Changing a nanobody against a Plenodomus YggU-like protein

The target, a YggU-like protein from Plenodomus: MSFTAKLTPAIRSVRGSWHLHCHVKPGVDSSRNGISAVTEDAVKVCVAAQAKGGEANDAVLHVIRCALKARRDDVTIVRGLQSRVKIVAVSSLELGDIPTNSGVQRVKRSLLSASCTY

The starting nanobody: QVQLVETGGGSVQAGDSLTLSCAASERTFSNADLGWYRQVPGKEREPVAALYAEDDGTNYADSVEGRFTISRDNAKNTMYLRMSSLKPEDTAVYYCAAEEWDEDDDSKLYWGQGTQVTVSS

This is the structural model for those sequences.
């Protein structure tokens, strides 16, 4: 199909938290750990961890936590624990009172500028 | 194997209302993100409305905000787009879409066949 648009934007504000629609590629070489792209509909994340035993989930959380300089308890997977497509919630960012459109752009900028090794 | 079927399209006058329906054949909408798109000939499909499974939150294109409402009825496995205060620029083929989580793979986006809406001035 030539139309590949997704319904869920890559970054959405939900009740005071930021929800990131992450597409995860597990099992990559460790030099490729990190955020590889932020598109209109996905935060693309590569992790060296394998897709079993929750190891990929922990690696994704670490990548996001590092990129946004968030506390460990402020970053959780709220959907897709067993899927390569996950919604990751990030609370308590300094962006809290910024209008939604400006906050989305700042979160996107932080994700794009970050490079974290797991 | 989700099959989506739109109904409710047609021709109306500017200012009128229409409600589009989209029924799914195999799966419940309760865990799916839902949406409506539209396409004007010669242009790419554009998003119109979204309804998110996680929180029932909605998102609308700026051009339809306040005039269109997306909703669902899980008992009938059907989603709706209620369109009011229609304008000639709303003329398009309208497609429903569902995005399901794949527990082992990427999410999948399913499309309906489209239904024509024509709004005369």
């Amino acid at each position: 199909m030539s139309f590949t648009a997704k319904l869920t934007p890559a970054i959405r504000s939900v009740r005071g938290s930021w929800h990131l629609h992450c597409h995860v590629k597990p099992g990559v070489d460790s030099s490729r750990n990190g955020i590889s792209a932020v598109t209109e509909d996905a935060v693309k994340v590569c992790v060296a961890a394998q897709a079993k035993g929750g190891e990929a989930n922990d690696a994704v959380l670490h990548v996001i936590r590092c990129a946004l300089k968030a506390r460990r308890d402020d970053v959780t997977i709220v959907r897709g624990l067993q899927s390569r497509v996950k919604i990751v919630a990030v609370s308590s960012l300094e962006l809290g009172d910024i209008p939604t459109n400006s906050g989305v752009q700042r979160v996107k900028r932080s994700l794009l500028s970050a490079s974290c090794t797991y | 194997q989700v099959q989506l079927v739109e109904t409710g399209g047609g021709s109306v006058q500017a200012g009128d209302s229409l409600t589009l329906s989209c029924a799914a054949s195999e799966r419940t909408f309760s865990n799916a993100d839902l949406g409506w798109y539209r396409q004007v000939p010669g242009k790419e499909r554009e998003p119109v409305a979204a309804l998110y499974a996680e929180d029932d939150g909605t998102n609308y294109a700026d051009s339809v905000e306040g005039r269109f409402t997306i909703s669902r009825d899980n008992a009938k496995n059907t989603m709706y787009l209620r369109m009011s205060s229609l304008k000639p620029e709303d003329t398009a083929v309208y497609y429903c879409a569902a995005e399901e989580w794949d527990e082992d793979d990427d999410s999948k986006l399913y499309w309906g066949q489209g239904t024509q809406v024509t709004v005369s001035s």

The site combines a target loop running through Lys6, Leu7, Thr8 and Pro9, strands bearing Arg12 and Arg79, and another loop around Ser83. Residues are numbered sequentially along each chain, without an antibody scheme. All structures and outcomes here come from computation, not measurement. Each trial changes the incumbent, the best design so far, which only an improvement replaces.

Q: How is E99H expected to bind relative to the starting design?

A: Likely about as well. In CDR3, Glu99 forms a salt bridge with target Lys6, whereas histidine hydrogen-bonds to target Thr8. One polar contact may compensate for the other.

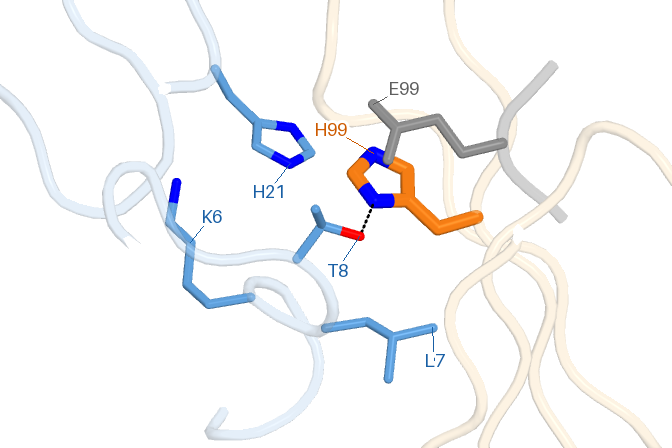
E99H is shown with the old side chain gray, the new one orange, and target Lys6, Leu7, Thr8 and His21 blue. The close-ups each come from a single predicted structure, whose polar contacts are dashed; the discussion ignores those that don't recur across predictions.

Q: True or false: Y52F with D55L weakens predicted binding.

A: True. In CDR2, Tyr52 rests against target Thr8, Pro9 and Arg12, while Asp55 pairs with Arg12 and contacts target Val14. The variant has no reliable pose, so the lost hydroxyl, the lost charge or both could be responsible.

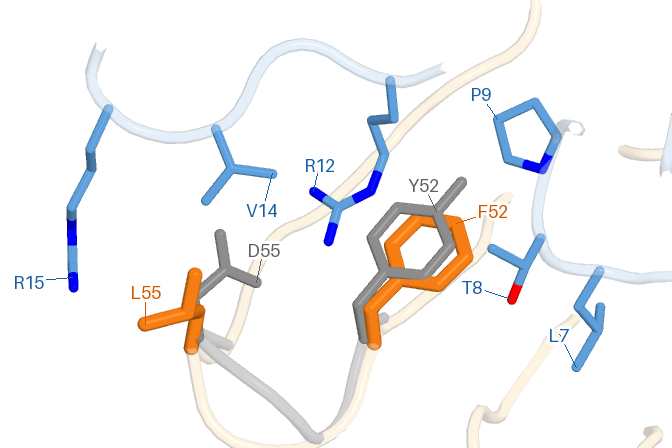
Y52F and D55L are overlaid on the earlier pose beside target Thr8, Pro9, Arg12 and Val14.

Q: True or false: E100L with L109V would outperform the incumbent.

A: False, they are predicted to tie. Binder position 100 makes no lasting target contact either way. Shortening Leu109, also in CDR3, removes its packing against target Leu7, which appears dispensable here.

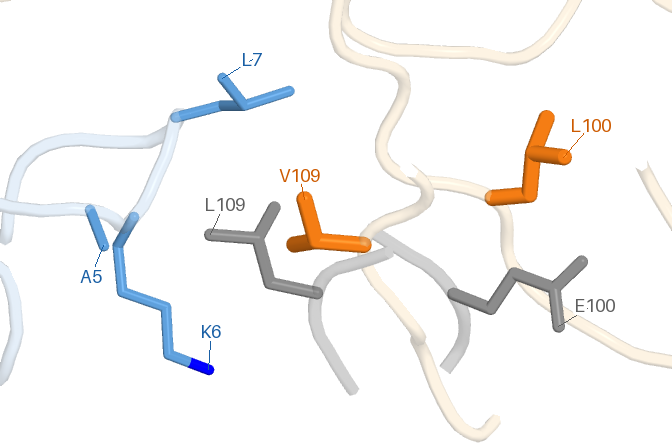
L109V and E100L appear with target Ala5, Lys6 and Leu7.

Q: What is the expected outcome of D33N?

A: Likely improved binding, making this the incumbent. Both side chains hydrogen-bond from CDR1 to target Thr8, so that contact does not explain the gain. A neutral amide may cost less to shield from water than a carboxylate.

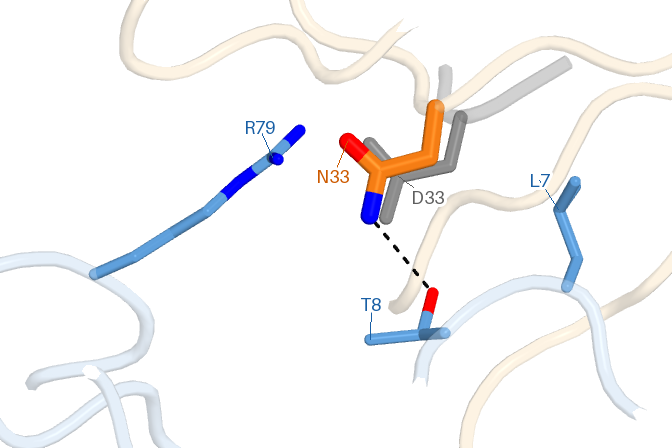
D33N appears with target Leu7, Thr8 and Arg79.

Q: True or false: E103Y makes the nanobody a weaker binder.

A: False; predicted binding barely shifts. Glu103 in CDR3 only grazes target Arg84, and tyrosine only grazes target Ser83. Binder Trp101 gains a backbone hydrogen bond to Ser83, without evident benefit.

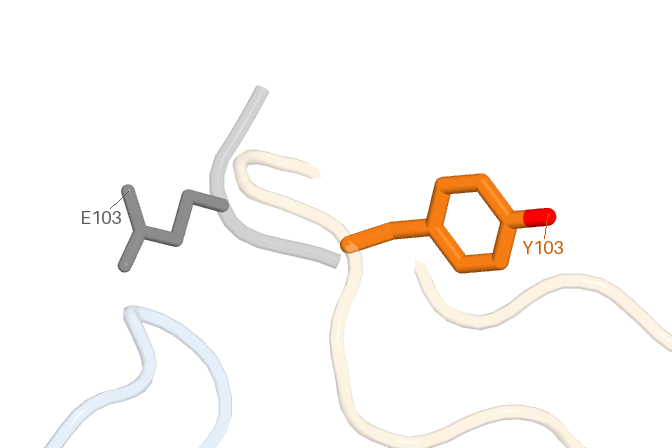
E103Y is shown with the old binder overlaid on the new pose.

Q: Would D102P with D105T outperform the incumbent?

A: Yes, it is predicted to, and both CDR3 changes carry forward. Pro102 gives up a backbone hydrogen bond to target Ser83, and both new residues merely brush that loop. Elsewhere, binder Asn33 gains a hydrogen bond to target Arg79 and binder Asp104 a backbone bond to target Gln82, though contacts with target Met1, Phe3 and Thr8 are lost. Stiffening CDR3 or reducing its negative charge may help, but neither change is isolated.

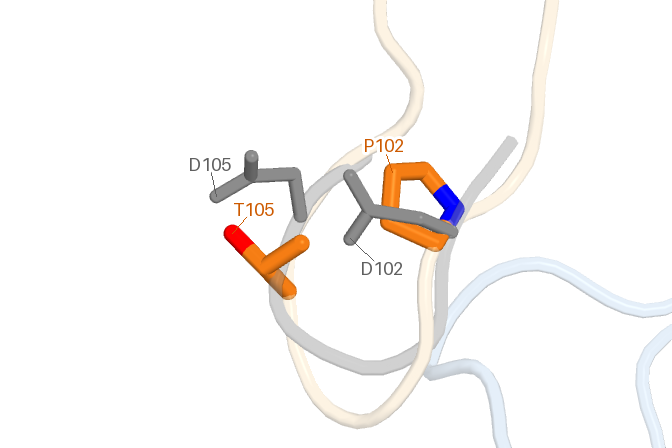
D102P and D105T are shown close up.

Q: How is Y52T with P102R expected to compare?

A: Likely far worse, with no dependable pose. Binder Tyr52 hydrogen-bonds to the target's Leu7 backbone and lies against its Pro9 and Arg12. Threonine is probably too short to do the same, although replacing the lightly engaged Pro102 may also contribute.

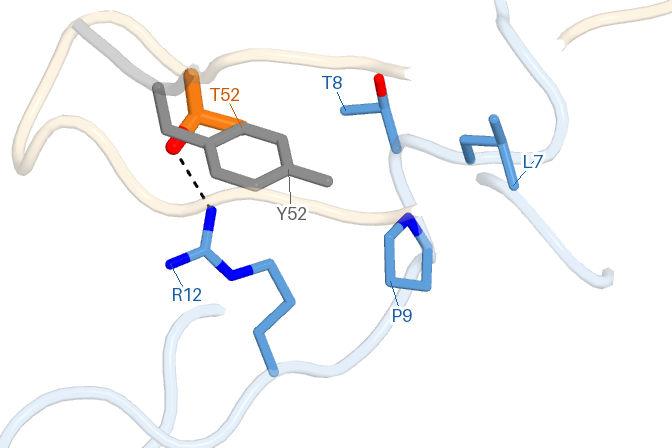
Y52T appears with target Leu7, Thr8, Pro9 and Arg12.

Q: True or false: L34Y with Y52L weakens binding.

A: True, predicted binding is much weaker, and the pose is uncertain. Leucine lacks the ring and hydroxyl that Tyr52 presents to the target loop. Tyrosine also adds bulk at CDR1 position 34, where leucine only skims target Leu7.

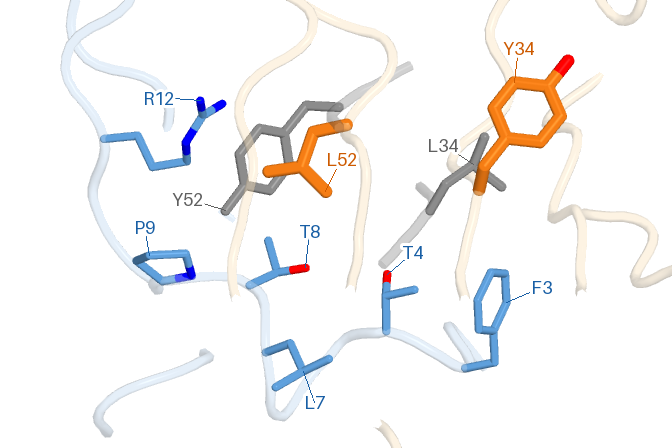
Y52L and L34Y appear with target Phe3, Leu7, Pro9 and Arg12.

Q: True or false: N31Y with P102R would beat the incumbent.

A: False, it is expected to underperform. In CDR1, Tyr31 loses the backbone hydrogen bond that Asn31 makes to target Arg79. Arg102 gains one to target Ser83, but the bonds from binder Asn33, Tyr52 and Asp104 to target Arg79, Leu7 and Gln82 disappear, plausibly outweighing the gains.

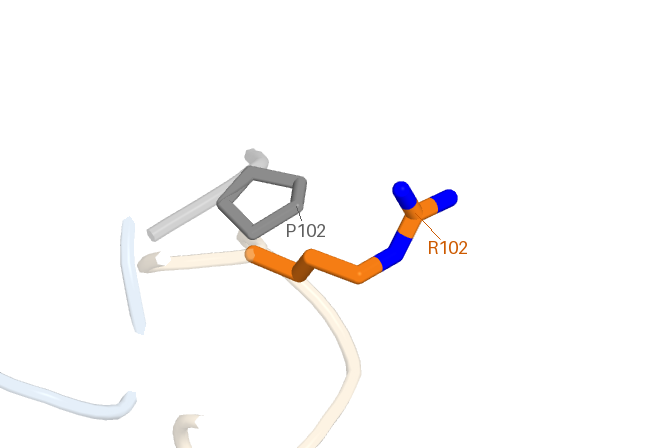
P102R is shown close up.

Q: What is the expected outcome of L34K with D55I?

A: Likely severely impaired binding, with no trustworthy pose. Isoleucine cannot reproduce the salt bridge from binder Asp55 to target Arg12. Lysine replaces a marginal contact with target Leu7 by a positive charge, which may suit this arginine-bearing site poorly.

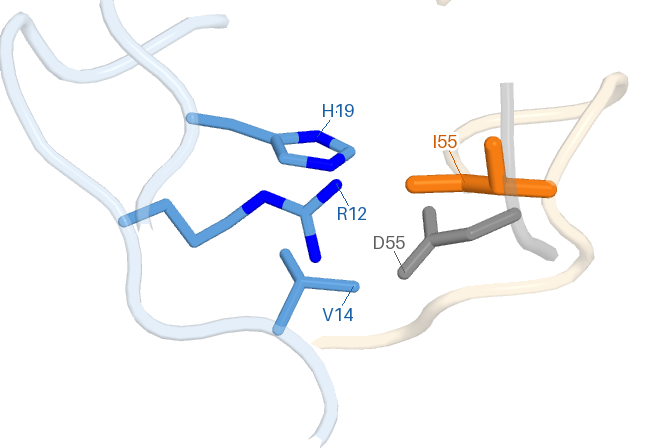
D55I is overlaid on the earlier pose beside target Arg12, Val14 and His19.

Q: True or false: L34D with S107T makes a weaker binder.

A: False, it is predicted to be stronger and becomes the incumbent. Asp34, like leucine, hardly meets target Leu7, while CDR3 position 107 moves its packing from target Val85 to Lys6. Binder Tyr37 gains a hydrogen bond to the target's Ala5 backbone, and binder Ala50 settles against target Phe3 and Leu7, although hydrogen bonds to target Arg79 and His19 are lost. A closer fit to the N-terminal loop may explain the pair's benefit.

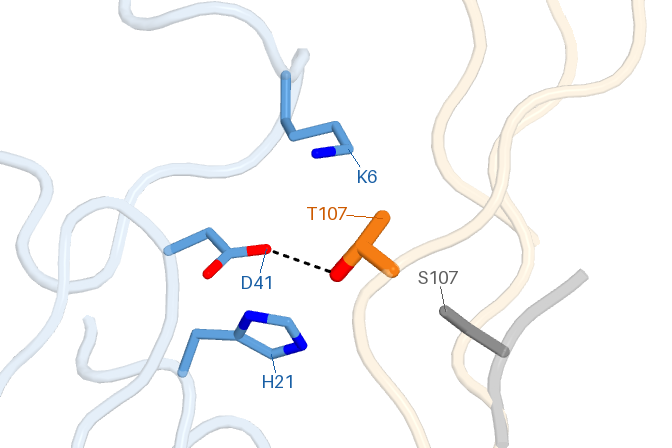
S107T appears with target Lys6, His21 and Asp41, the old binder overlaid on the new pose.

Q: Would D34I with T105D outperform the incumbent?

A: No, it is predicted to fall far behind. Both positions touch the target only lightly before and after, suggesting an indirect effect. Target Arg79 loses its hydrogen bond with binder Asn33 and its salt bridge with binder Glu54, though it regains a bond to the backbone of binder Asn31.

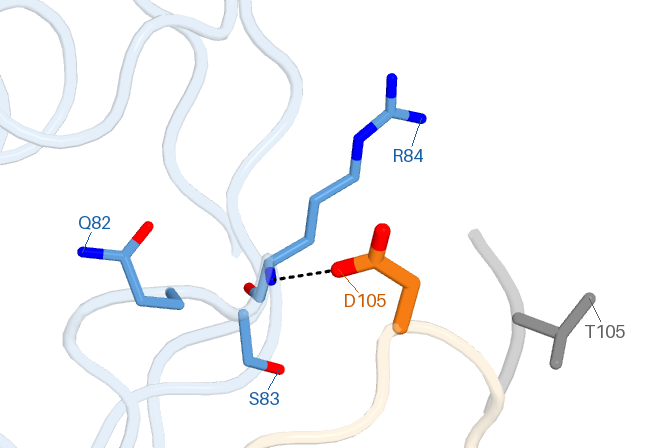
T105D appears with target Gln82, Ser83 and Arg84, the old binder overlaid on the new pose.

Q: How is F29L with E99L expected to fare?

A: Likely worse. CDR1 position 29 has no persistent target contact in either form. Binder Glu99, however, now hydrogen-bonds to target Thr8 and the backbone of Leu7 and Thr8. Nonpolar leucine keeps only packing against Thr8, the pose shifts, and binder Asn33 loses its bonds to Thr8 and Arg79.

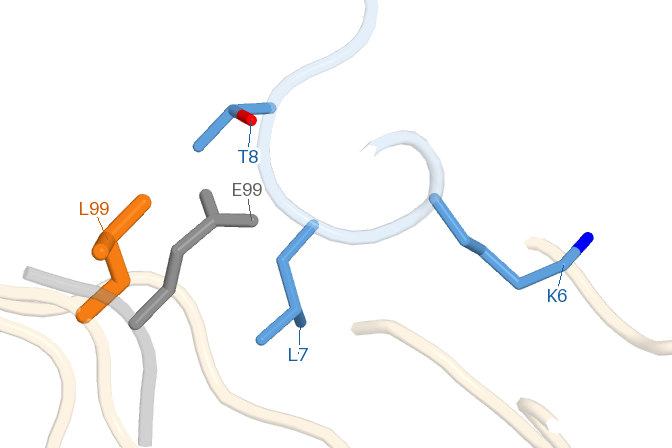
E99L appears with target Lys6, Leu7 and Thr8.

Q: True or false: D34I with D104G weakens predicted binding.

A: True. Gly104 in CDR3 gains a backbone hydrogen bond with target Gln82, where aspartate has no stable contact, and position 34 still just brushes target Leu7. Yet Leu7 loses packing from binder Ala50 and a hydrogen bond from binder Glu99, suggesting a looser hold on that loop.

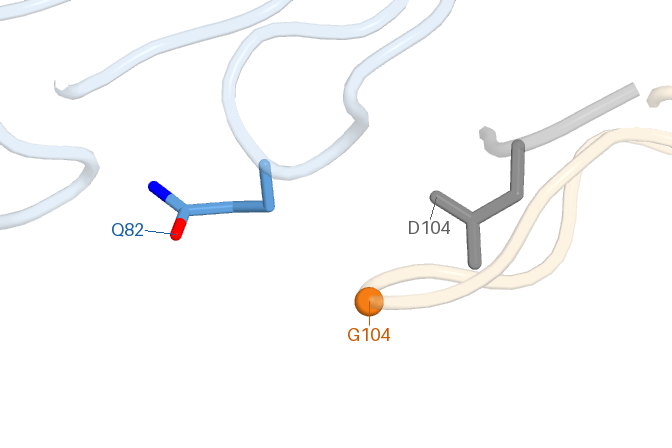
D104G appears with target Gln82, the old binder overlaid on the new pose.

Q: True or false: Y52W with E99W would outperform the incumbent.

A: False, it is predicted to do far worse and cannot be placed reliably. Binder Tyr52 and Glu99 both fit against target Leu7 and Thr8 and hydrogen-bond to that loop's backbone. Two bulky indoles probably crowd it.

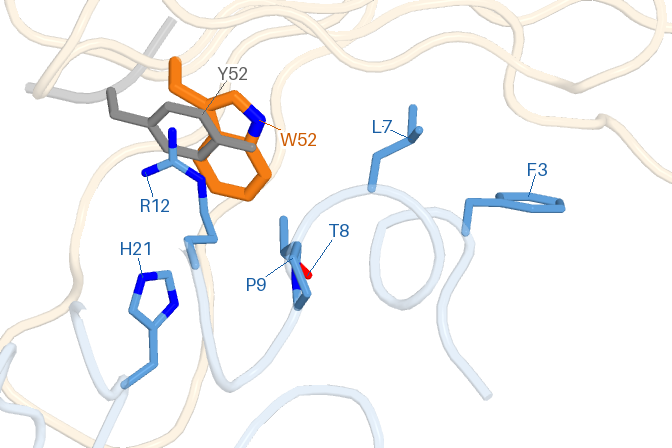
Y52W appears with target Leu7, Thr8, Pro9 and Arg12.

Q: What is the expected outcome of E99L with T107P?

A: Likely impaired binding. Leu99 again forfeits the hydrogen bonds to target Leu7 and Thr8, and Pro107 leans on target Val85 instead of Lys6. The pose shifts and binder Asn33 loses its usual partners, as in the other E99L trial, which implicates that change without isolating it.

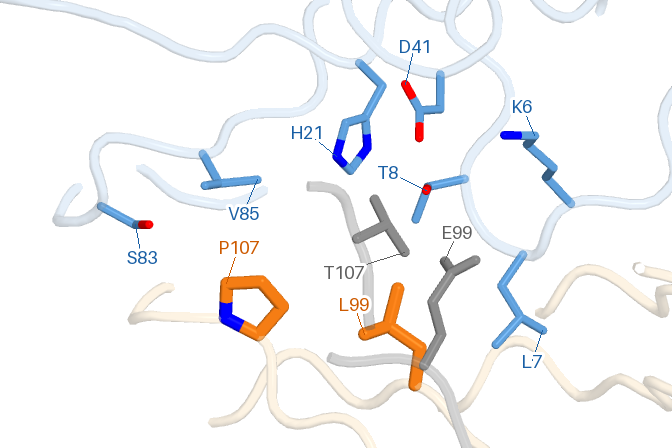
E99L and T107P appear with target Lys6, Leu7, Thr8 and Val85.

The best design carries D33N, L34D, D102P, D105T and S107T. It has a confidently modelled interface and is predicted to bind far better than the start.

Its sequence: QVQLVETGGGSVQAGDSLTLSCAASERTFSNANDGWYRQVPGKEREPVAALYAEDDGTNYADSVEGRFTISRDNAKNTMYLRMSSLKPEDTAVYYCAAEEWPEDTDTKLYWGQGTQVTVSS

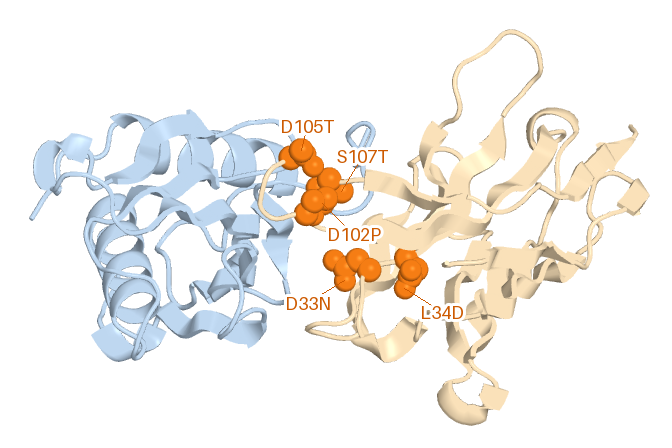
The whole complex shows the target pale blue, the binder pale orange, and side chains differing from the start as orange spheres.

The predictions favor a binder that holds the target's N-terminal loop through both hydrogen bonds and packing. On the binder, that means tyrosines at 37 and 52, neutral asparagine at 33, and a hydrogen-bonding side chain at 99, where histidine matches glutamate in the starting design. Acidic Glu54 and Asp55 complement target Arg12, with Glu54 also reaching Arg79, while Trp101 covers target His21, Val85 and Ile87. Pro102 with Thr105, and Asp34 with Thr107, are favored as pairs, probably in part through indirect effects.

The predictions disfavor variants that replace Tyr52, put hydrophobic residues at 55 or 99, or exchange Asp34 for isoleucine or Pro102 for arginine, although each of these is seen only alongside another change.